# Mutating a nanobody against a Pseudomonas PqqD family chaperone

The target is a lasso peptide biosynthesis PqqD family chaperone from Pseudomonas.

Target sequence: MSEITLSTHLSRVPDLIATEMDGDLVMMSIEKGQYFGIGGIGSRVWTLLETPMSIADLARIILQEYEVDEVTCQADLLTFAQDLLDHGVVRAS

Starting nanobody, numbered sequentially along the chain: QVQLQESGGGLVQAGGSLRLSCAASGSDEEFDSMGWYRQAPGKQREFVAISKKWMRDYAGSVKGRFTISRDNAKNTVYLQMNSLEPEDTAVYYCNVDLDGTEYWGQGTQVTVSA

A model of the two together, with the target as the first chain:
């Protein structure tokens, strides 16, 4: 089962191609034939994932940098992490 | 009760543009996602685009031609459709999600003529 939690670590899949478009970071999953954009706080999260990090550590950094509610931030991060996993651009450990 | 009002469909020549709108009412909360699906005659309904808090997804068939955007103050999602092709002809449905519950619009017809 691949349910993720705050203790789950995320790392980028290597050799991803990404392009900035209209303020979003745009990537394509070659295997799925879809493309998607990352924006807002998600762009900062993606930058932080240049180094593997737990979701809890990501949340801690985001809470220091943005005025957001902790419970909402954690929930949004878990949702975002699952979306990244589903697109095949990160791995969980 | 969440209600969706779609608009912006119509008849357009190939190469043209249309902008669809879907206004959601009945909730004070920000929707978790707002997006669009379409169904051509004789085909299954297919995903077009969706706007989430930090992510926007598009079907491969509309890459670079369609842009989804959202106005959270009005709970309204838009689909800008450029470089339309006859294959884009379909009924376009608004879809929103709030707290795990999906809501669907009644659909708006888009017809692209050669």
């Amino acid at each position: 089962m691949s349910e993720i939690t705050l203790s789950t670590h995320l790392s980028r899949v290597p050799d991803l191609i990404a392009t900035e478009m209209d303020g979003d970071l745009v990537m394509m999953s070659i295997e799925k034939g879809q493309y998607f954009g990352i924006g807002g706080i998600g762009s900062r999260v993606w930058t932080l994932l240049e180094t593997p990090m737990s979701i809890a550590d990501l949340a801690r950094i985001i809470l220091q940098e943005y005025e957001v509610d902790e419970v909402t931030c954690q929930a949004d991060l878990l949702t975002f992490a699952q979306d990244l996993l589903d697109h095949g651009v990160v791995r969980a450990s | 009760q969440v209600q969706l009002q779609e608009s912006g469909g119509g008849l357009v020549q190939a190469g043209g543009s249309l902008r669809l709108s879907c206004a959601a009412s009945g909730s004070d909360e920000e929707f978790d996602s707002m997006g669009w699906y379409r169904q051509a005659p004789g085909k299954q309904r297919e995903f077009v685009a969706i706007s989430k808090k930090w992510m926007r997804d598009y079907a491969g068939s509309v890459k670079g031609r369609f842009t989804i955007s959202r106005d959270n103050a009005k709970n309204t999602v838009y689909l800008q459709m450029n470089s339309l092709e006859p294959e884009d002809t379909a009924v376009y449905y608004c879809n929103v999600d709030l707290d795990g519950t999906e809501y669907w619009g009644q659909g708006t017809q888009v017809t692209v003529s050669a």

All structures and effects on binding described here come from computer prediction, not from laboratory measurement.

## Y58L

Once Y58L is made in the binder's CDR2 loop, the predicted interaction is about as strong as in the starting design. Leucine gives up packing against the target's strand residue Y35 but keeps the backbone hydrogen bond to it, so that packing seems dispensable here. The starting design stays.

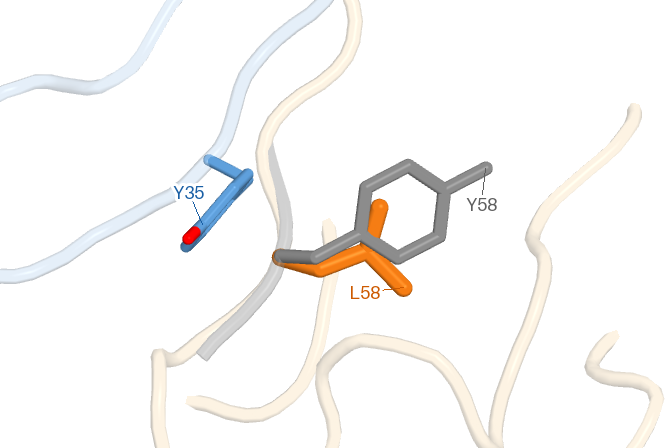
Y58L beside target Y35, with the old side chain gray, the new one orange and target residues blue. These views use one predicted model apiece and draw its polar contacts as dashes; the description keeps to bonds found in a majority of the models.

## D57Y

With D57Y, also in CDR2, predicted binding suffers. The aspartate hydrogen-bonds to the target's helical H87. Tyrosine instead rests against target F36 and H87 and hydrogen-bonds to D83. These contacts apparently do not compensate for the original bond, and D57 is retained.

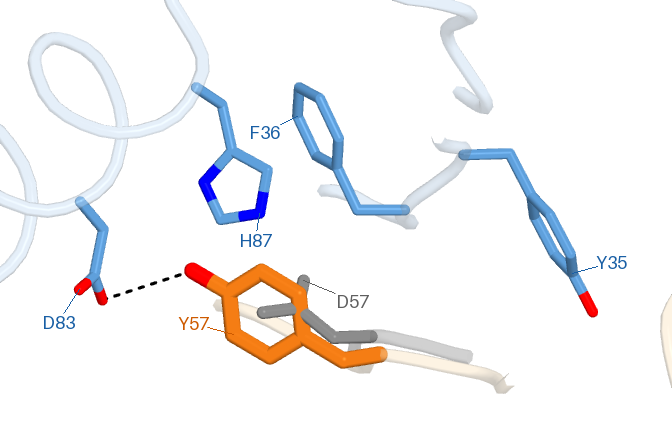
D57Y with target Y35, F36, D83 and H87.

## Y58F

The design carrying Y58F roughly matches the best design so far in modelled binding. Like leucine, phenylalanine holds the backbone bond to target Y35 without packing against it. The tyrosine hydroxyl appears to add little, but removing it brings no gain.

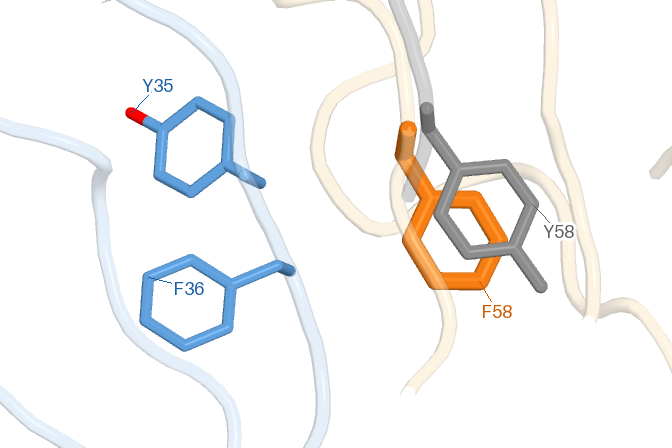
Y58F with target Y35 and F36.

## W54F/R56L

Predicted binding goes down with W54F/R56L. Phenylalanine reproduces tryptophan's backbone bond to target G39 and its packing against the helical residues I41, G42, D76, L77 and F80. Leucine keeps the backbone bond to target G37 and packs there, but forfeits arginine's salt bridge to D24. Binder Y58 also loses its bond to Y35. Neither mutation can be blamed alone.

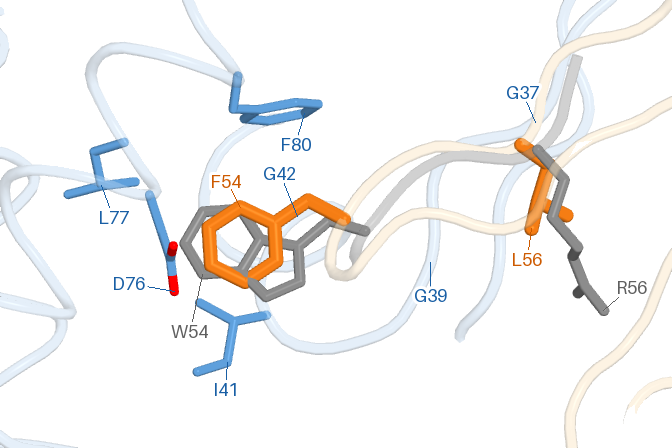
W54F/R56L with target G37, G39, I41, G42, D76, L77 and F80.

## R56G

The R56G variant, modelled with the target, appears to bind more weakly. The backbone bond to target G37 survives, but the D24 salt bridge disappears. Glycine offers no side chain in exchange and makes the backbone more flexible, either of which could be costly.

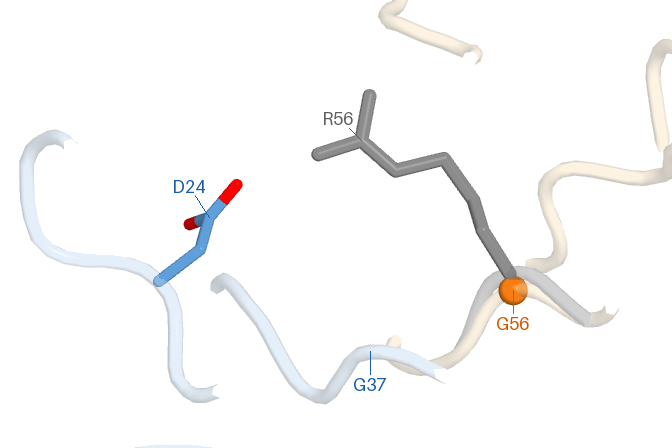
R56G with target D24 and G37.

## R56K/Y58K

Computationally, R56K/Y58K binds less well than the best design so far. The original residues link the binder to target D24, G37 and Y35. The double-lysine design cannot be placed reliably on the target, so the fate of those contacts is unknown.

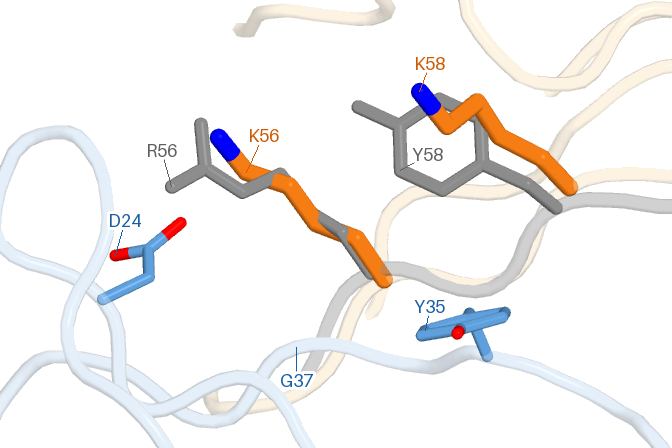
R56K/Y58K with target D24, Y35 and G37.

## W54F/M55I

Once W54F/M55I is made, the predicted interaction weakens. Phenylalanine now misses target L77. Binder M55 lies against target F36, F80, D83 and L84, and the shorter isoleucine no longer reaches L84. The backbone bond between binder Y58 and target Y35 also goes. A looser hydrophobic fit is plausible, though the mutations' effects cannot be separated.

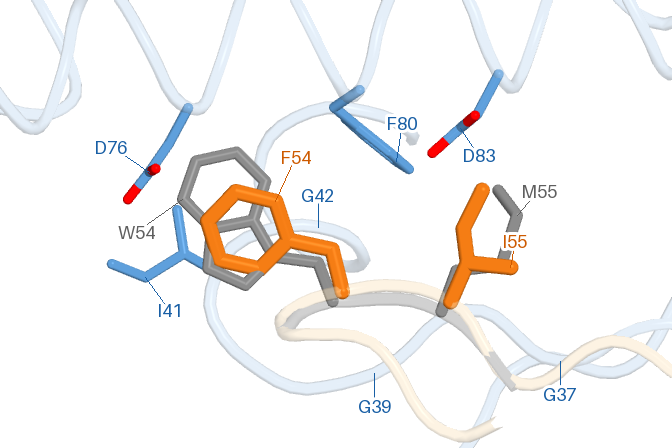
W54F/M55I with target G37, G39, I41, G42, D76, F80 and D83.

## R56F

With R56F, predicted binding is essentially unaffected. Phenylalanine cannot form the D24 salt bridge, but it spreads over target D24, V26, G37 and I38 and keeps the backbone bond to G37. Packing seems able to replace the charge pair, an option glycine lacks. R56 stays.

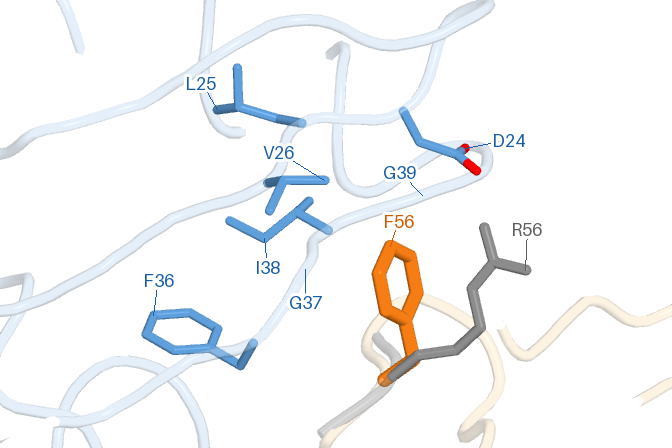
R56F with target D24, V26, G37 and I38.

## Y58R

The design carrying Y58R falls short of the best design so far in modelled binding. Only the backbone bond to target Y35 remains. Since leucine and phenylalanine lose the same packing harmlessly, the contacts do not explain the drop. A charged side chain may simply suit this spot poorly.

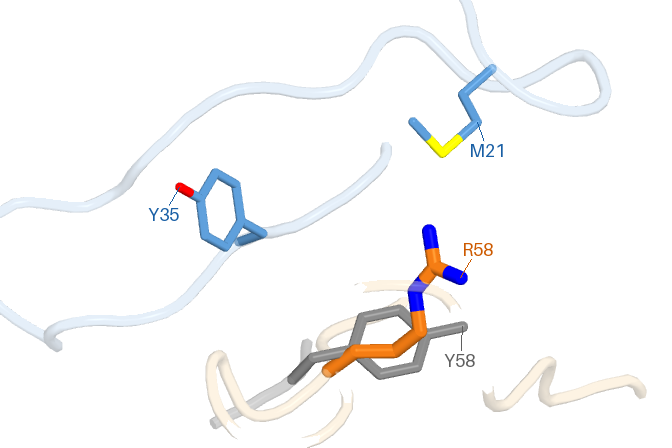
Y58R with target M21 and Y35.

## Y58I

Predicted binding goes up with Y58I. Isoleucine keeps both the backbone bond and the packing with target Y35, while binder M55 and D57 gain packing against H87. Branched close to the backbone, isoleucine favors an extended strand, which may help seat this stretch of CDR2. This becomes the best design so far, and Y58I is carried forward.

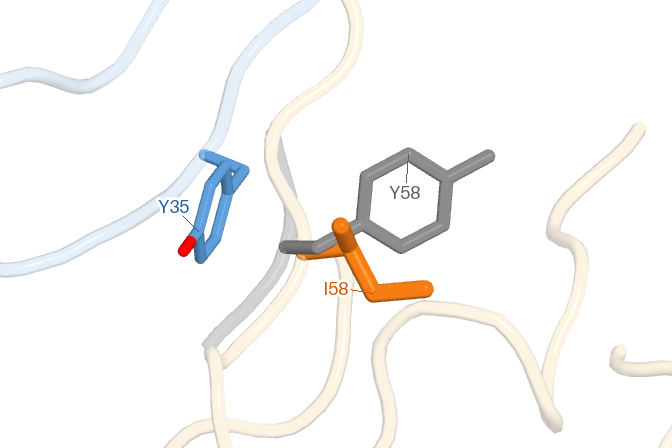
Y58I beside target Y35.

## K52R/I58A

The K52R/I58A variant, modelled in the complex, appears to be a weaker binder. At CDR2 position 52, arginine keeps lysine's salt bridge to target D83 but not its packing. Alanine makes no lasting contact with the target, and the binder's framework residue F47 loses contact with target Q34. This end of the interface seems to loosen, though both mutations may contribute.

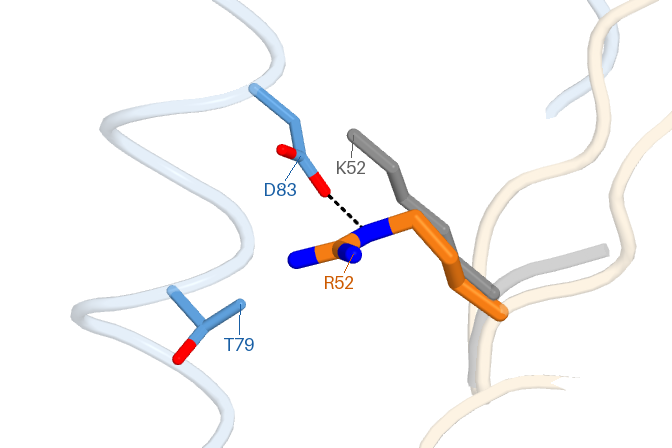
The K52R mutation of this design, with target T79 and D83.

## R56K

Computationally, R56K binds comparably to the best design so far. Lysine preserves the backbone bond to target G37 but does not pair with D24. This is further evidence that the salt bridge is optional when a substantial side chain remains. The mutation is not kept.

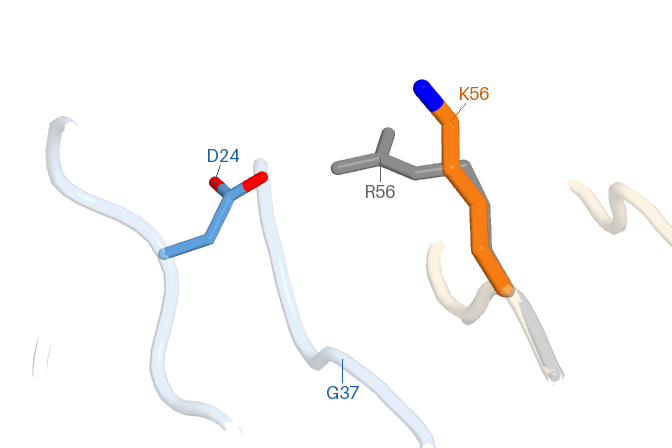
R56K with target D24 and G37.

## W54N

Once W54N is made, the predicted interaction is severely undermined. Asparagine touches only target G42 and F80, losing I41, D76, L77 and the backbone bond to G39. A small polar side chain probably cannot fill the largely nonpolar space between the target's helices as tryptophan does.

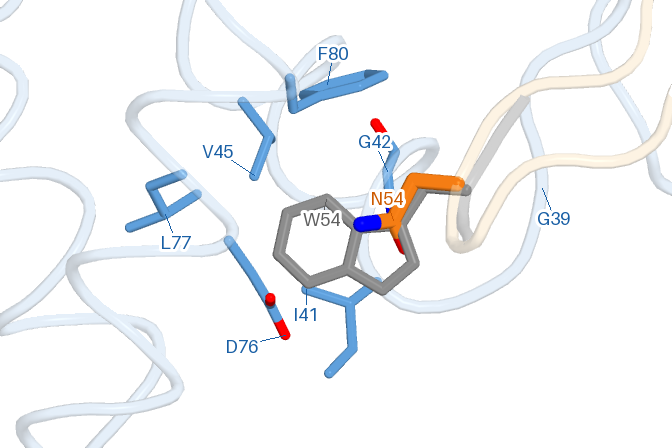
W54N with target G39, I41, G42, D76, L77 and F80.

## K53Y/W54Q

With K53Y/W54Q, predicted binding suffers greatly. Binder K53 normally lies against target D76 and forms a salt bridge with it. This design removes that charge along with the neighboring tryptophan ring, and yields no trustworthy bound structure. The result agrees with W54N, but leaves the separate importance of K53 unresolved.

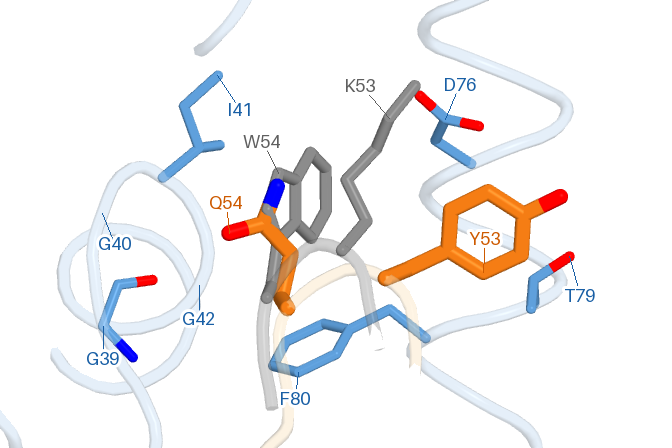
K53Y/W54Q with target G39, I41, G42, D76 and F80.

## K52R

The design carrying K52R alone is about level with the best design so far in modelled binding. Arginine leaves target D83 and sits near target K32, another positive charge. The contacts do not explain why this seemingly unfavorable exchange is tolerated. K52 stays.

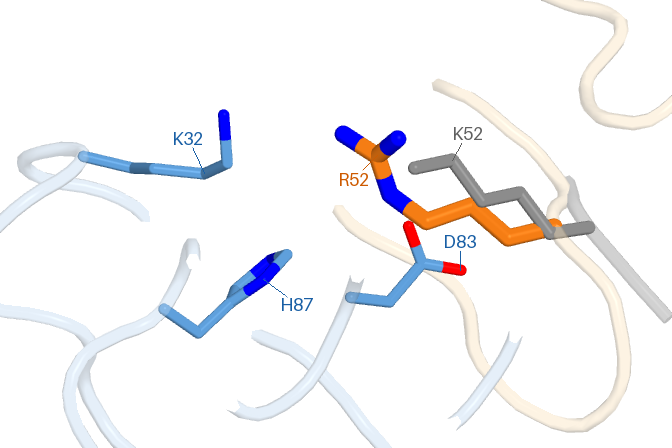
K52R with target K32, D83 and H87.

## K52R/M55T

Predicted binding goes up with K52R/M55T. Here arginine both packs against target D83 and forms the salt bridge. Threonine keeps methionine's contacts with target F36 and F80, gives up L84 and H87, and hydrogen-bonds to D83. Binder I58 stops packing against Y35.

Threonine's methyl and hydroxyl groups plausibly suit a site that is part aromatic and part acidic. K52R alone changes little, which points to M55T or to cooperation between the two, but M55T is never tested alone. Both are carried forward.

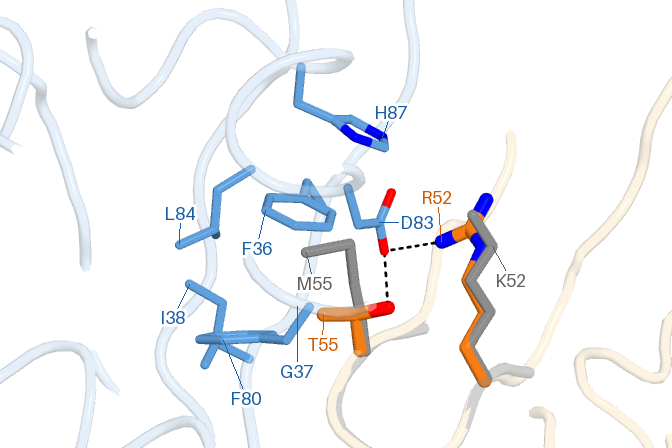
K52R/M55T with target F36, F80, D83, L84 and H87.

## T55Y

The T55Y variant is modelled as a far weaker binder. Threonine fits against target F36, F80 and D83, whereas the tyrosine design has no dependable placement. The ring may be too bulky for this site, although no reliable structure confirms it. T55 stays.

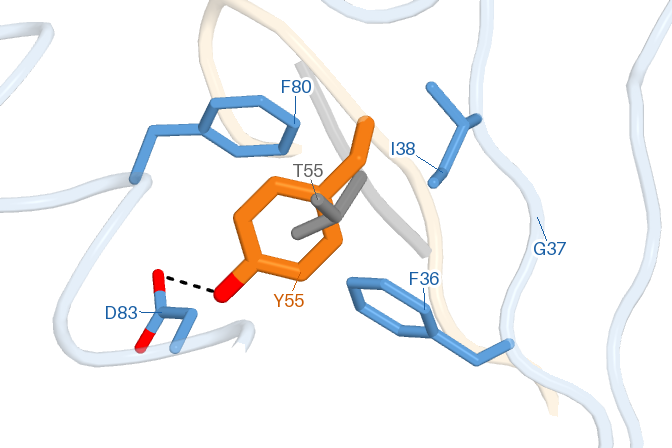
T55Y with target F36, F80 and D83.

## I58Y

Computationally, I58Y binds much less well than the best design so far. Restoring the original tyrosine keeps the backbone bond to target Y35, but binder R52 loses its packing against D83, and D57 its packing against F36. Position 58 thus seems to influence how the rest of CDR2 sits. I58 stays.

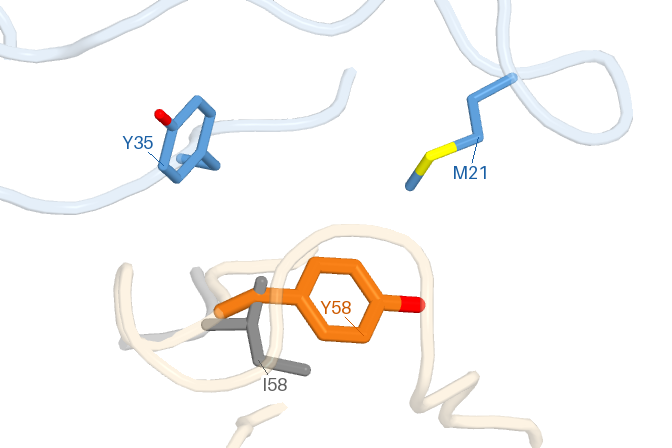
I58Y with target M21 and Y35.

## The resulting design

The best design overall carries K52R/M55T/Y58I. It is predicted to bind far better than the starting nanobody, with moderate confidence in the modelled interface.

Final sequence: QVQLQESGGGLVQAGGSLRLSCAASGSDEEFDSMGWYRQAPGKQREFVAISRKWTRDIAGSVKGRFTISRDNAKNTVYLQMNSLEPEDTAVYYCNVDLDGTEYWGQGTQVTVSA

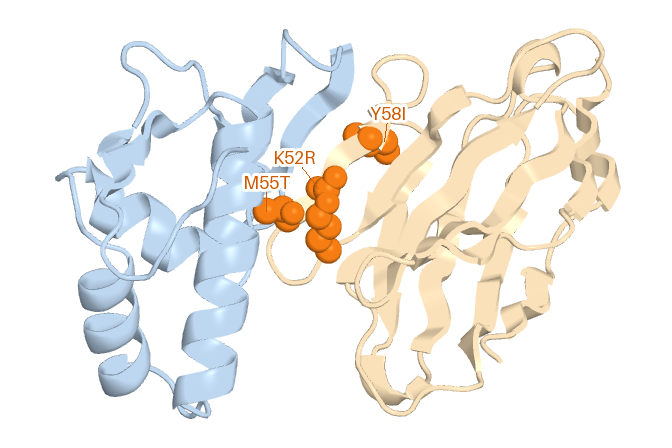
The whole final complex, with the target pale blue, the binder pale orange and side chains that differ from the start as orange spheres.

## What this target wants from a binder

The predictions favor a CDR2 that runs along the target's strand and the adjoining loop, with backbone bonds from binder positions 54, 56 and 58 to target G39, G37 and Y35. Framework residues F47 and K63 add packing against target Q34 and Y35.

Position 54 favors a large aromatic side chain against target I41, G42, L77 and F80, with tryptophan the best supported. Position 58 favors isoleucine, seemingly for its effect on neighboring contacts.

The target's acidic helix face is met by binder K53 at D76 and R52 at D83. Alongside R52, the predictions favor a compact threonine at 55, which touches target F36 and F80 while bonding to D83. Aspartate at 57, bonded to target H87, is preferred over tyrosine. Position 56 is more permissive, accepting arginine, lysine or phenylalanine.

The predictions disfavor polar replacements at 54, tyrosine at 55, glycine at 56, and arginine or a return to tyrosine at 58.